# Fitting a minibinder to a relaxase domain

The surface in question is built from two loops, the edge of a strand, and a helix that carries both acidic and aromatic side chains. It belongs to a relaxase/mobilization nuclease domain-containing protein from Eggerthellaceae. A 75-residue minibinder covers it mainly with its first helix and first strand.

The target, possibly one domain of the full protein: MPLVKCINGHTGCAATERYLERDGRAIGHDFINLACIEREDGSVIGWAAEMDEFRSLYGNDEPYRGKPAITYRHYIVSPDLADKIDLERLRELSIAWAQKHFGEYQVAVVYHDDNEHAIPHAHIVVNNTNVETGKRPHVPQPKELNRDLQQMARERELGYFTDRPSVFNRRAKGGEARTSQREYKGKAERRIEREGGYSWAADIRERARTARALSNDEASYRELLGVLGIELSLNSPNARQRDYLYAFSDHPSRKVGGEKLGRP

The starting binder: MRLSMSPKAEFFFRLIKKYVKNLSFEQAEILLDFIKENAGLLRAKIKKDGDSGKYVTITFENKDGSIKKLELELQ

Predicted starting complex, target first:
């Protein structure tokens, strides 16, 4: 079951709330350390405003060591179609994972299923301020966060999830996982993967695959890519074929064409 | 007033007071004690209703699945 880390927040999280809540798209919510006032009509107000107000109260919007603050973090738990997980099972898993890693933080978990196959998935938004100490978090490495999600899924007898490596654990086992001839991996990317290092091209590829799986048209695909920190542009008019260029919004020089990603 | 309160408890008290108008001093103290007793809080729900329309119900859902409710008569 993939765990995908969205691009870090550096300002308030109101825009992320608008994206997650618009048009009543959320099929459920879970909250940790948020009052989140619920009205009689079942609408929930202000979880992003609560996060922003609490963070500001403790001065955690301010730059840290000359860099913009990470004001919130955003994760996606994205079950595969074959897993046929229902919302109740997804909620149990998502709460357990969020409680373990972020139980002393404000967390909003927003559930969607507005994708082609109506697969339920979880958006987990974590504020940067500890509700017991007022301090910023020490967040575990992405590999540890993902390892724990897979173990929790396995312990809950979600066995069809345990057979799929996450984006951070998708190393080939003795070469057997390298049968796809359509997946492009440059010489440098293959070297980085063998050494267990970070590959930004592999990161873009997996974000694009996630955005495609969790969207149902080009507009929603582009929008979710934006949430994942990826901007789309068209390639040069002089190119042999029209293709999209995928680039990190905060590192525009890190860009690849769709052909080189293996066409997510 | 109590001398020791976590950032979470203080923030919830401030936030709930913002949305629950016209609390007496005694009701505010009852609310604070209720918040402090619910250290395992996952979420809170604030609902203005009751058969008379004068009550506010504050519902806390805790990590262990328990649900705690506080009812305050406004005015």
């Amino acid at each position: 079951m993939p765990l995908v880390k969205c691009i870090n927040g550096h300002t308030g999280c109101a825009a992320t709330e608008r994206y997650l809540e618009r048009d009543g798209r959320a099929i459920g919510h879970d909250f940790i350390n948020l009052a989140c006032i619920e009205r009689e009509d079942g609408s929930v107000i202000g979880w992003a405003a609560e996060m922003d107000e609490f963070r500001s109260l403790y001065g955690n919007d301010e730059p840290y060591r000359g860099k913009p603050a990470i004001t919130y973090r955003h994760y996606i738990v994205s079950p595969d179609l074959a897993d046929k997980i229902d919302l109740e099972r997804l909620r149990e898993l998502s709460i357990a994972w969020a409680q373990k890693h972020f139980g002393e933080y404000q967390v909003a978990v927003v559930y969607h299923d507005d994708n082609e196959h109506a697969i339920p998935h979880a958006h987990i938004v974590v504020n940067n301020t500890n509700v017991e100490t007022g301090k910023r978090p020490h967040v575990p490495q992405p590999k540890e966060l993902n390892r724990d999600l897979q173990q929790m899924a396995r312990e809950r007898e979600l066995g069809y999830f345990t057979d799929r490596p996450s984006v951070f654990n998708r190393r080939a086992k003795g070469g057997e996982a390298r049968t796809s001839q359509r997946e492009y991996k440059g010489k440098a990317e293959r070297r980085i993967e063998r050494e267990g290092g970070y590959s930004w091209a592999a990161d873009i590829r997996e974000r694009a695959r996630t955005a495609r799986a969790l969207s149902n048209d080009e507009a929603s695909y582009r929008e979710l890519l934006g949430v994942l920190g990826i901007e789309l542009s068209l390639n040069s008019p002089n190119a042999r074929q029209r293709d999209y260029l995928y680039a990190f919004s905060d590192h525009p020089s890190r860009k690849v064409g769709g052909e080189k990603l293996g066409r997510p | 007033m109590r001398l020791s309160m976590s950032p979470k408890a203080e923030f919830f008290f401030r936030l709930i007071k913002k949305y629950v108008k016209n609390l007496s001093f005694e009701q505010a103290e009852i609310l604070l004690d209720f918040i402090k007793e619910n250290a395992g809080l996952l979420r809170a729900k604030i609902k203005k209703d009751g058969d008379s329309g004068k009550y506010v119900t504050i519902t806390f859902e805790n990590k262990d699945g328990s649900i705690k409710k506080l009812e305050l008569e406004l005015q």

Each round makes one or more substitutions in the best design so far, so substituted residues are always the binder's. All structures and changes in binding here are computed, and none has been checked by experiment.

## The strand and its neighbors

What happens with L42K, I46L and S52T together? On the binder's strand, L42 rests against target I32 and makes a backbone hydrogen bond to N33, while I46 grazes target I37 and E38. S52, in a loop, has no lasting contact.

The variant is predicted to bind more weakly and has no reliable placement on the target. This round alone cannot assign the blame.

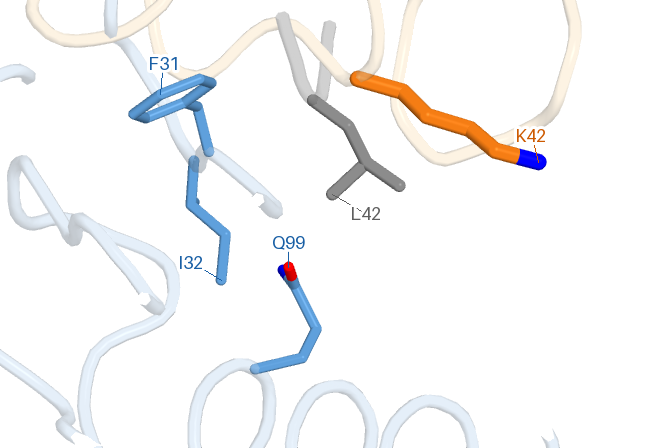
L42K laid onto the earlier design's pose, with the old side chain gray, the new one orange, and target F31, I32 and Q99 blue. The close-ups each come from a single predicted structure, whose polar contacts are dashed; the text counts only contacts that most of the models share.

How about F12K, K45Y and I46Q? F12 lies against target N33, L34 and A35, K45 forms a salt bridge with target E38, and I46 makes only its glancing contact.

The modelled interaction gets weaker, and the binding position becomes uncertain. Burying a charge in place of an aromatic ring could be costly, as could giving up a salt bridge.

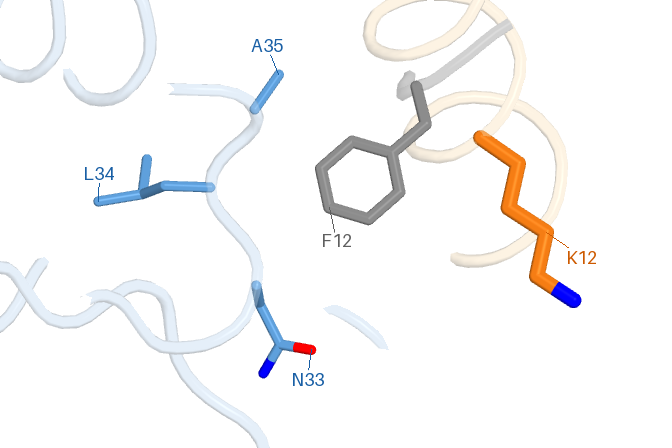
F12K beside target N33, L34 and A35.

What does K47Y do, at a strand position with no consistent target contact?

It is predicted to be tolerated, with binding about unchanged, and is not kept. The tyrosine leans on target E38, while binder K63 loses its contact with target Q99. A new contact need not bring a net gain.

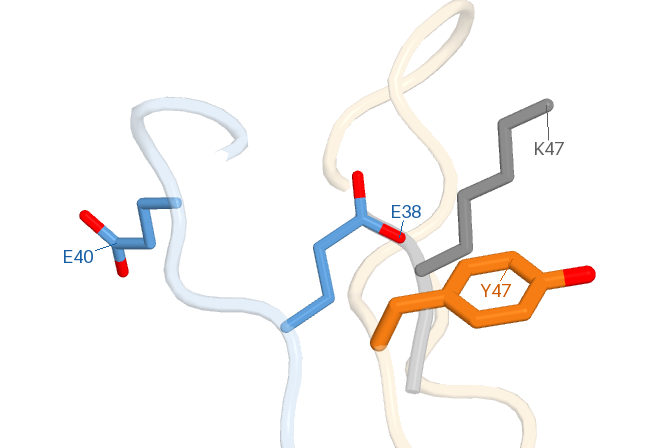
K47Y beside target E38 and E40.

And L42K alone, replacing the leucine that meets target I32 and N33?

It is predicted to be damaging, leaving no dependable picture of the complex. The starting design seems to need a nonpolar partner for target I32, and this substitution could by itself account for the first round.

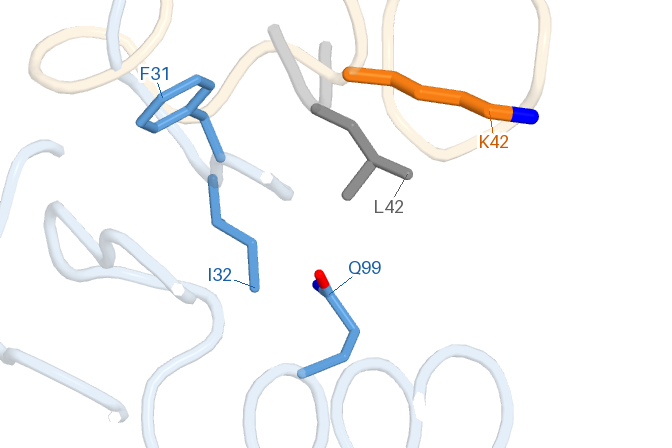
L42K laid onto the earlier design's pose, near target F31, I32 and Q99.

What if K45H replaces the lysine paired with target E38?

Predicted binding stays about level, and the histidine is not carried forward. It only brushes target C36 and E38. Binder I46 gains a backbone hydrogen bond to target C36, while binder R14 loses its salt bridge to target E53, so gains and losses may cancel.

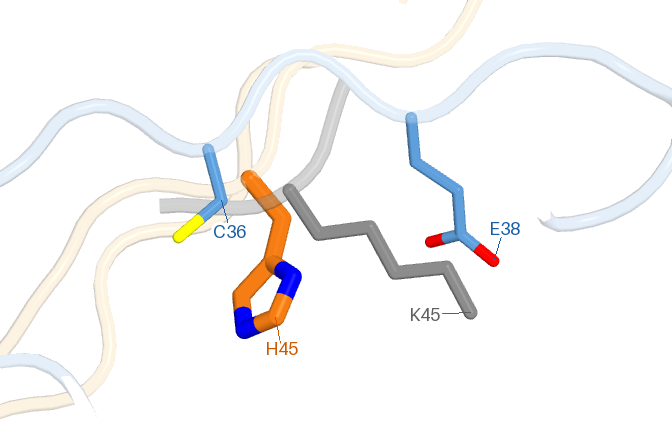
K45H beside target C36 and E38.

## The helix face and the flanking positions

How do K8S, F11N and R14Y fare? K8 touches target N33 and V131, bonds to the V131 backbone and pairs with E132. F11 sits against target E50, E53 and F54, and R14 pairs with E53.

This variant is predicted to bind more weakly, without a well-defined position. Removing a large nonpolar surface and two positive charges plausibly hurts on this acidic, partly aromatic patch, though their effects cannot be separated.

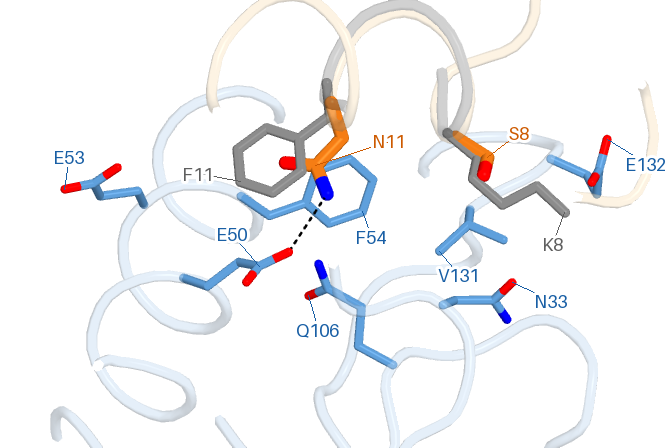
F11N and K8S among target N33, E50, E53, F54, Q106, V131 and E132.

What follows from E10L, where the helix's glutamate just reaches target Y58?

The modelled interaction holds about steady, and the substitution is set aside. Leucine hardly meets Y58 either, and binder K63 slips from target Q99. Position 10 seems too peripheral for a nonpolar side chain to help.

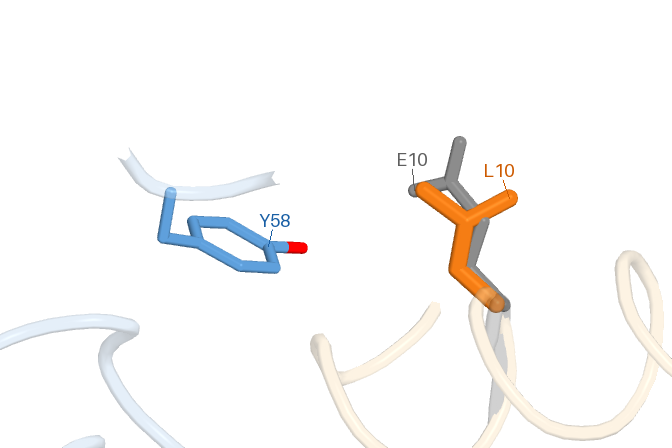
E10L beside target Y58.

What about S6F, I46W and K63L? The loop residue S6 skims target V131 and E132, I46 skims target I37 and E38, and K63, in another loop, rests on target Q99.

The combination is predicted to be damaging, and no trustworthy arrangement emerges. Crowding by the two large rings is possible, but there are no contacts to confirm it.

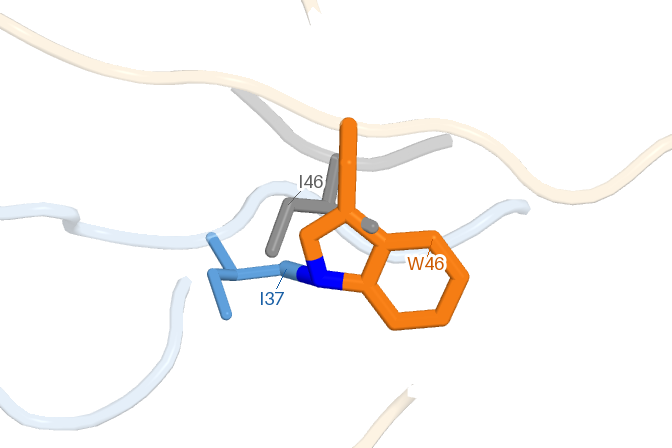
I46W beside target I37.

How does L42S compare with the leucine that lies on target I32 and bonds to the N33 backbone?

The modelled interaction gets weaker, and the binder's placement is unresolved. A small polar residue now fares like a long charged one, suggesting that lost nonpolar packing is the shared problem.

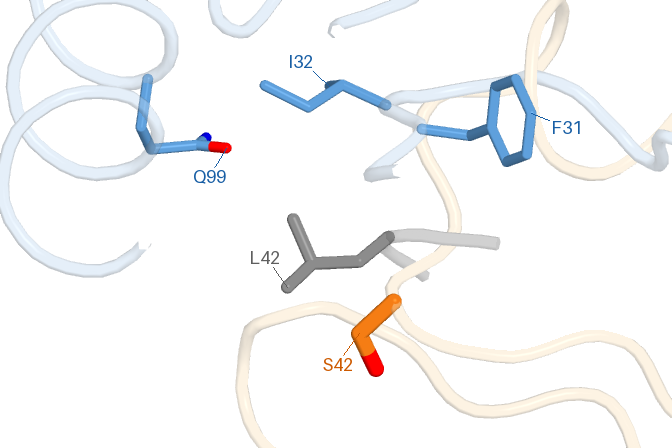
L42S laid onto the earlier design's pose, near target F31, I32 and Q99.

What comes of F12Y, L42K and A44I? F12 covers target N33 through A35, L42 meets target I32 and N33, and A44 makes a backbone hydrogen bond to target L34.

The variant is predicted to bind more weakly, with no settled geometry. L42K does that alone, so we learn little about the other two.

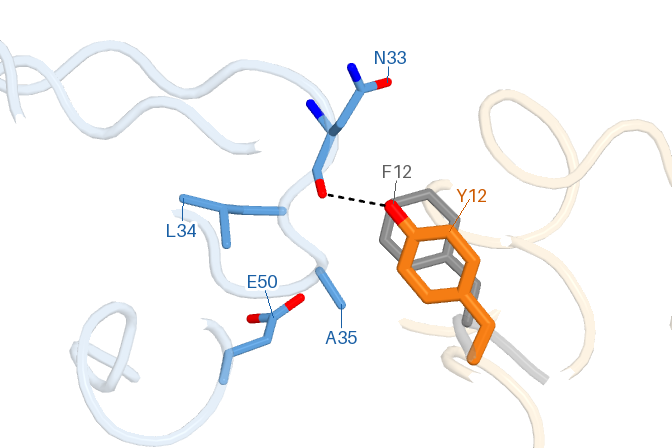
F12Y beside target N33, L34, A35 and E50.

## Along the helix from end to end

What is the effect of Y19E, where the helix's tyrosine rests on target I37?

The design is predicted to bind far more tightly and becomes the best design so far. E19 still touches target I37, adds R39 and I45, and forms a salt bridge with R39. That charge pairing is a likely source of the gain.

The rest of the interface adjusts too. Binder R14 reaches target L57, and binder A44 and I46 gain backbone hydrogen bonds to target E38. Meanwhile, binder L42 releases target I32 and N33, and binder K8 loses its salt bridge to target E132.

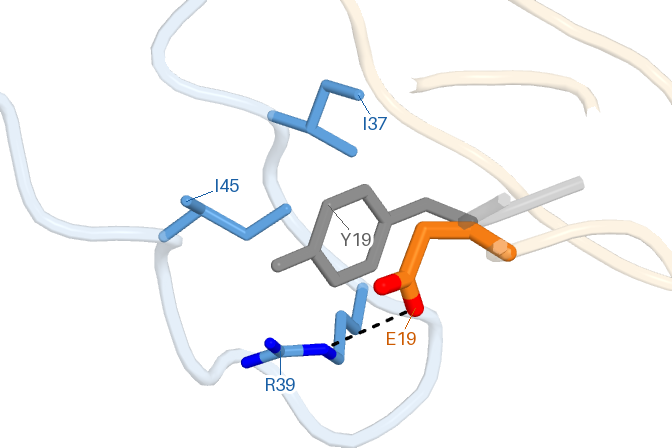
Y19E beside target I37, R39 and I45.

With E19 in place, what do K8Q, L15K and K45R do? K8 touches and hydrogen-bonds to target N33 and V131, L15 lies against target E50, and K45 pairs with target E38.

The modelled interaction gets much weaker, and the complex has no reliable structure. Lysine might look suited to E50, but it may be too buried at position 15. Either of the other substitutions could also be responsible.

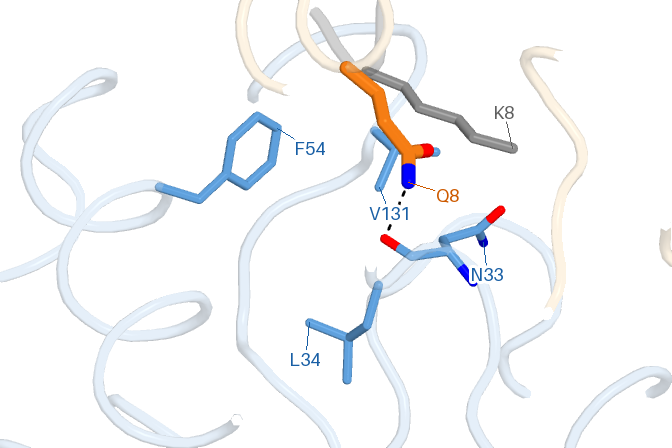
K8Q beside target N33, L34, F54 and V131.

How does the binder respond to P7T? At the start of the helix, P7 nestles among target F54, Y58, V131, E132 and T133.

The substitution is predicted to be severely damaging. Threonine touches and hydrogen-bonds to Y58 but loses the rest of the pocket, and binder K8 loses its packing against target N33 and its backbone bond to V131. Proline's compact, rigid ring probably both fills the pocket and positions its neighbor.

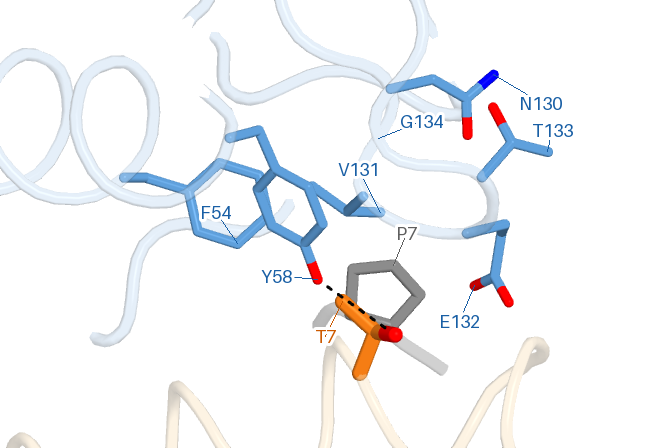
P7T among target F54, Y58 and N130 through G134.

## Where helix and strand meet the long target loop

What results from L15F, L42M and K45Y? L15 touches target E50, L42 now only grazes target L34 and A35, and K45 has its salt bridge to target E38.

The variant is predicted to bind much more weakly, despite several new contacts. F15 adds target A35, M42 meets I32 and N33, binder R43 pairs with target D30, and binder A44 engages target L34 and A35. However, Y45 gives up target E38, binder R14 leaves target L57, and binder E19 loses target R39. The strand may be returning toward its starting arrangement at the expense of more useful contacts.

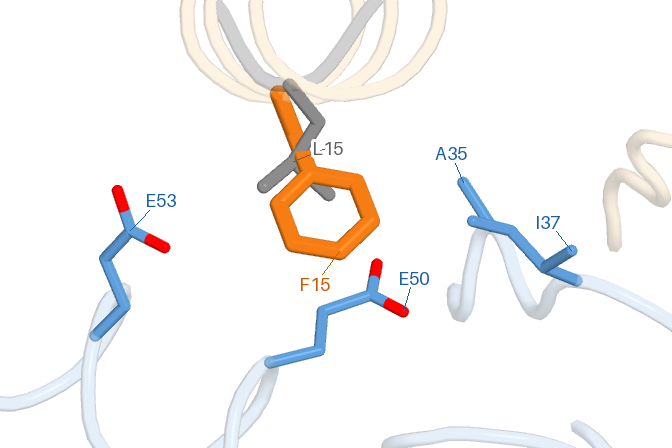
L15F beside target A35, I37, E50 and E53.

And S6T, I46L and K63Q? S6 rests on target E132, I46 touches target I37 and bonds to the E38 and E40 backbones, and K63 scarcely reaches target Q99.

The set is predicted to be highly advantageous, and all three join E19 in the best design so far. L46 keeps I37 and the E38 bond, T6 and Q63 touch the target only lightly, and binder R43 gains a backbone hydrogen bond to target L34. The strand may sit better, but these modest changes neither explain so large a gain nor single out one substitution.

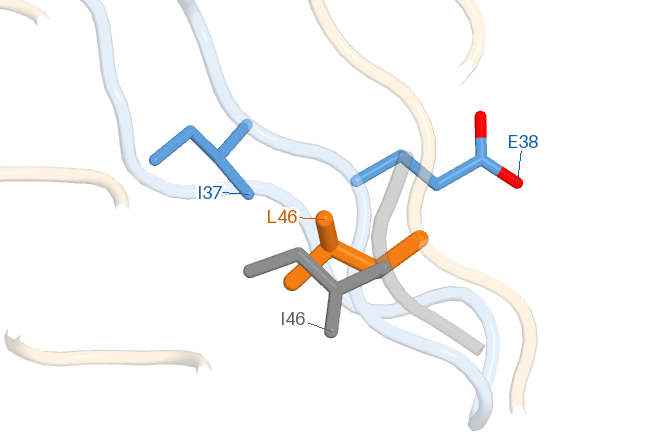
I46L beside target I37 and E38.

What does I16W bring, where the helix's isoleucine just brushes target I37?

The modelled interaction gets far weaker. Tryptophan does settle against I37, but binder R43 loses target F31 and its bond to L34. The bulky ring may push the strand out of place.

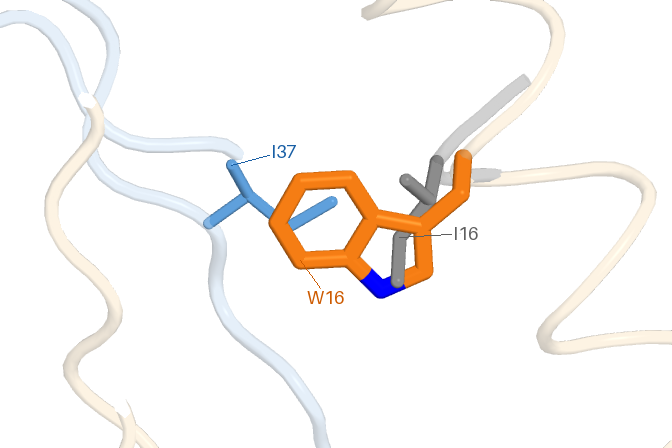
I16W beside target I37.

How do F12W, A44T and K48Y turn out? F12 covers target N33 through A35, A44 bonds to the backbone of target A35 and E38, and K48 grazes target E40.

The variant is predicted to bind more weakly. T44 keeps its bonds and adds target I37, and Y48 leans on E40, but W12 loses N33 and binder R43 loses its bond to target L34. Added bulk may again disturb the strand, though no single cause is isolated.

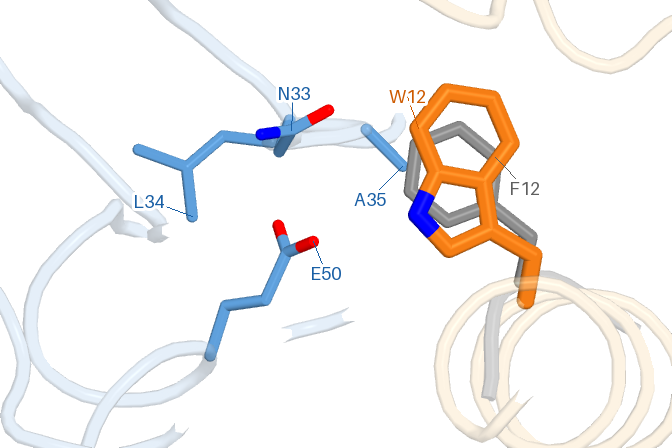
F12W beside target N33, L34, A35 and E50.

## The interface as a whole

The best design overall carries S6T, Y19E, I46L and K63Q. It is predicted to bind far more tightly than the start, through a confidently modelled interface.

Its sequence: MRLSMTPKAEFFFRLIKKEVKNLSFEQAEILLDFIKENAGLLRAKLKKDGDSGKYVTITFENQDGSIKKLELELQ

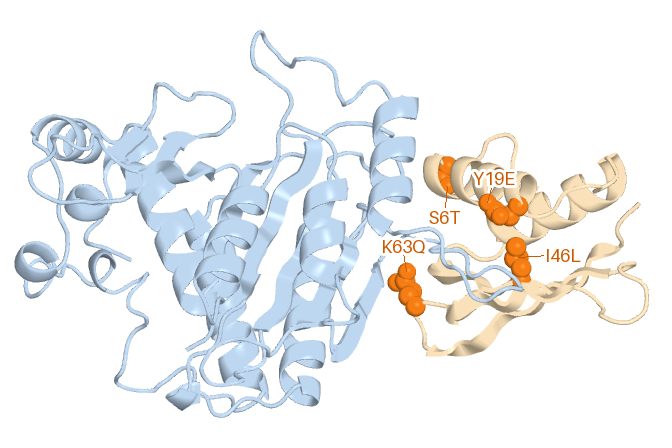
The final complex, with the target pale blue, the binder pale orange, and side chains that differ from the start as orange spheres.

What, then, does this target want? On the binder's helix, the predictions favor proline at 7 in the pocket by target F54 and Y58, and glutamate at 19 facing target R39. Single substitutions support both. The evidence is less direct for keeping a hydrogen-bonding lysine at 8, phenylalanines at 11 and 12, and leucine at 15. Positive charges at 14 and 18 pair with target E53, although 18 is never varied.

On the strand, the predictions favor backbone hydrogen bonds from binder positions 43, 44 and 46 to target L34, A35 and E38, with a small residue at 44 and an aliphatic one at 46. They disfavor tryptophan at 16, polar replacements for L42 in the starting arrangement, and added bulk that gains a local contact while costing the strand's bonds or the salt bridge to target R39.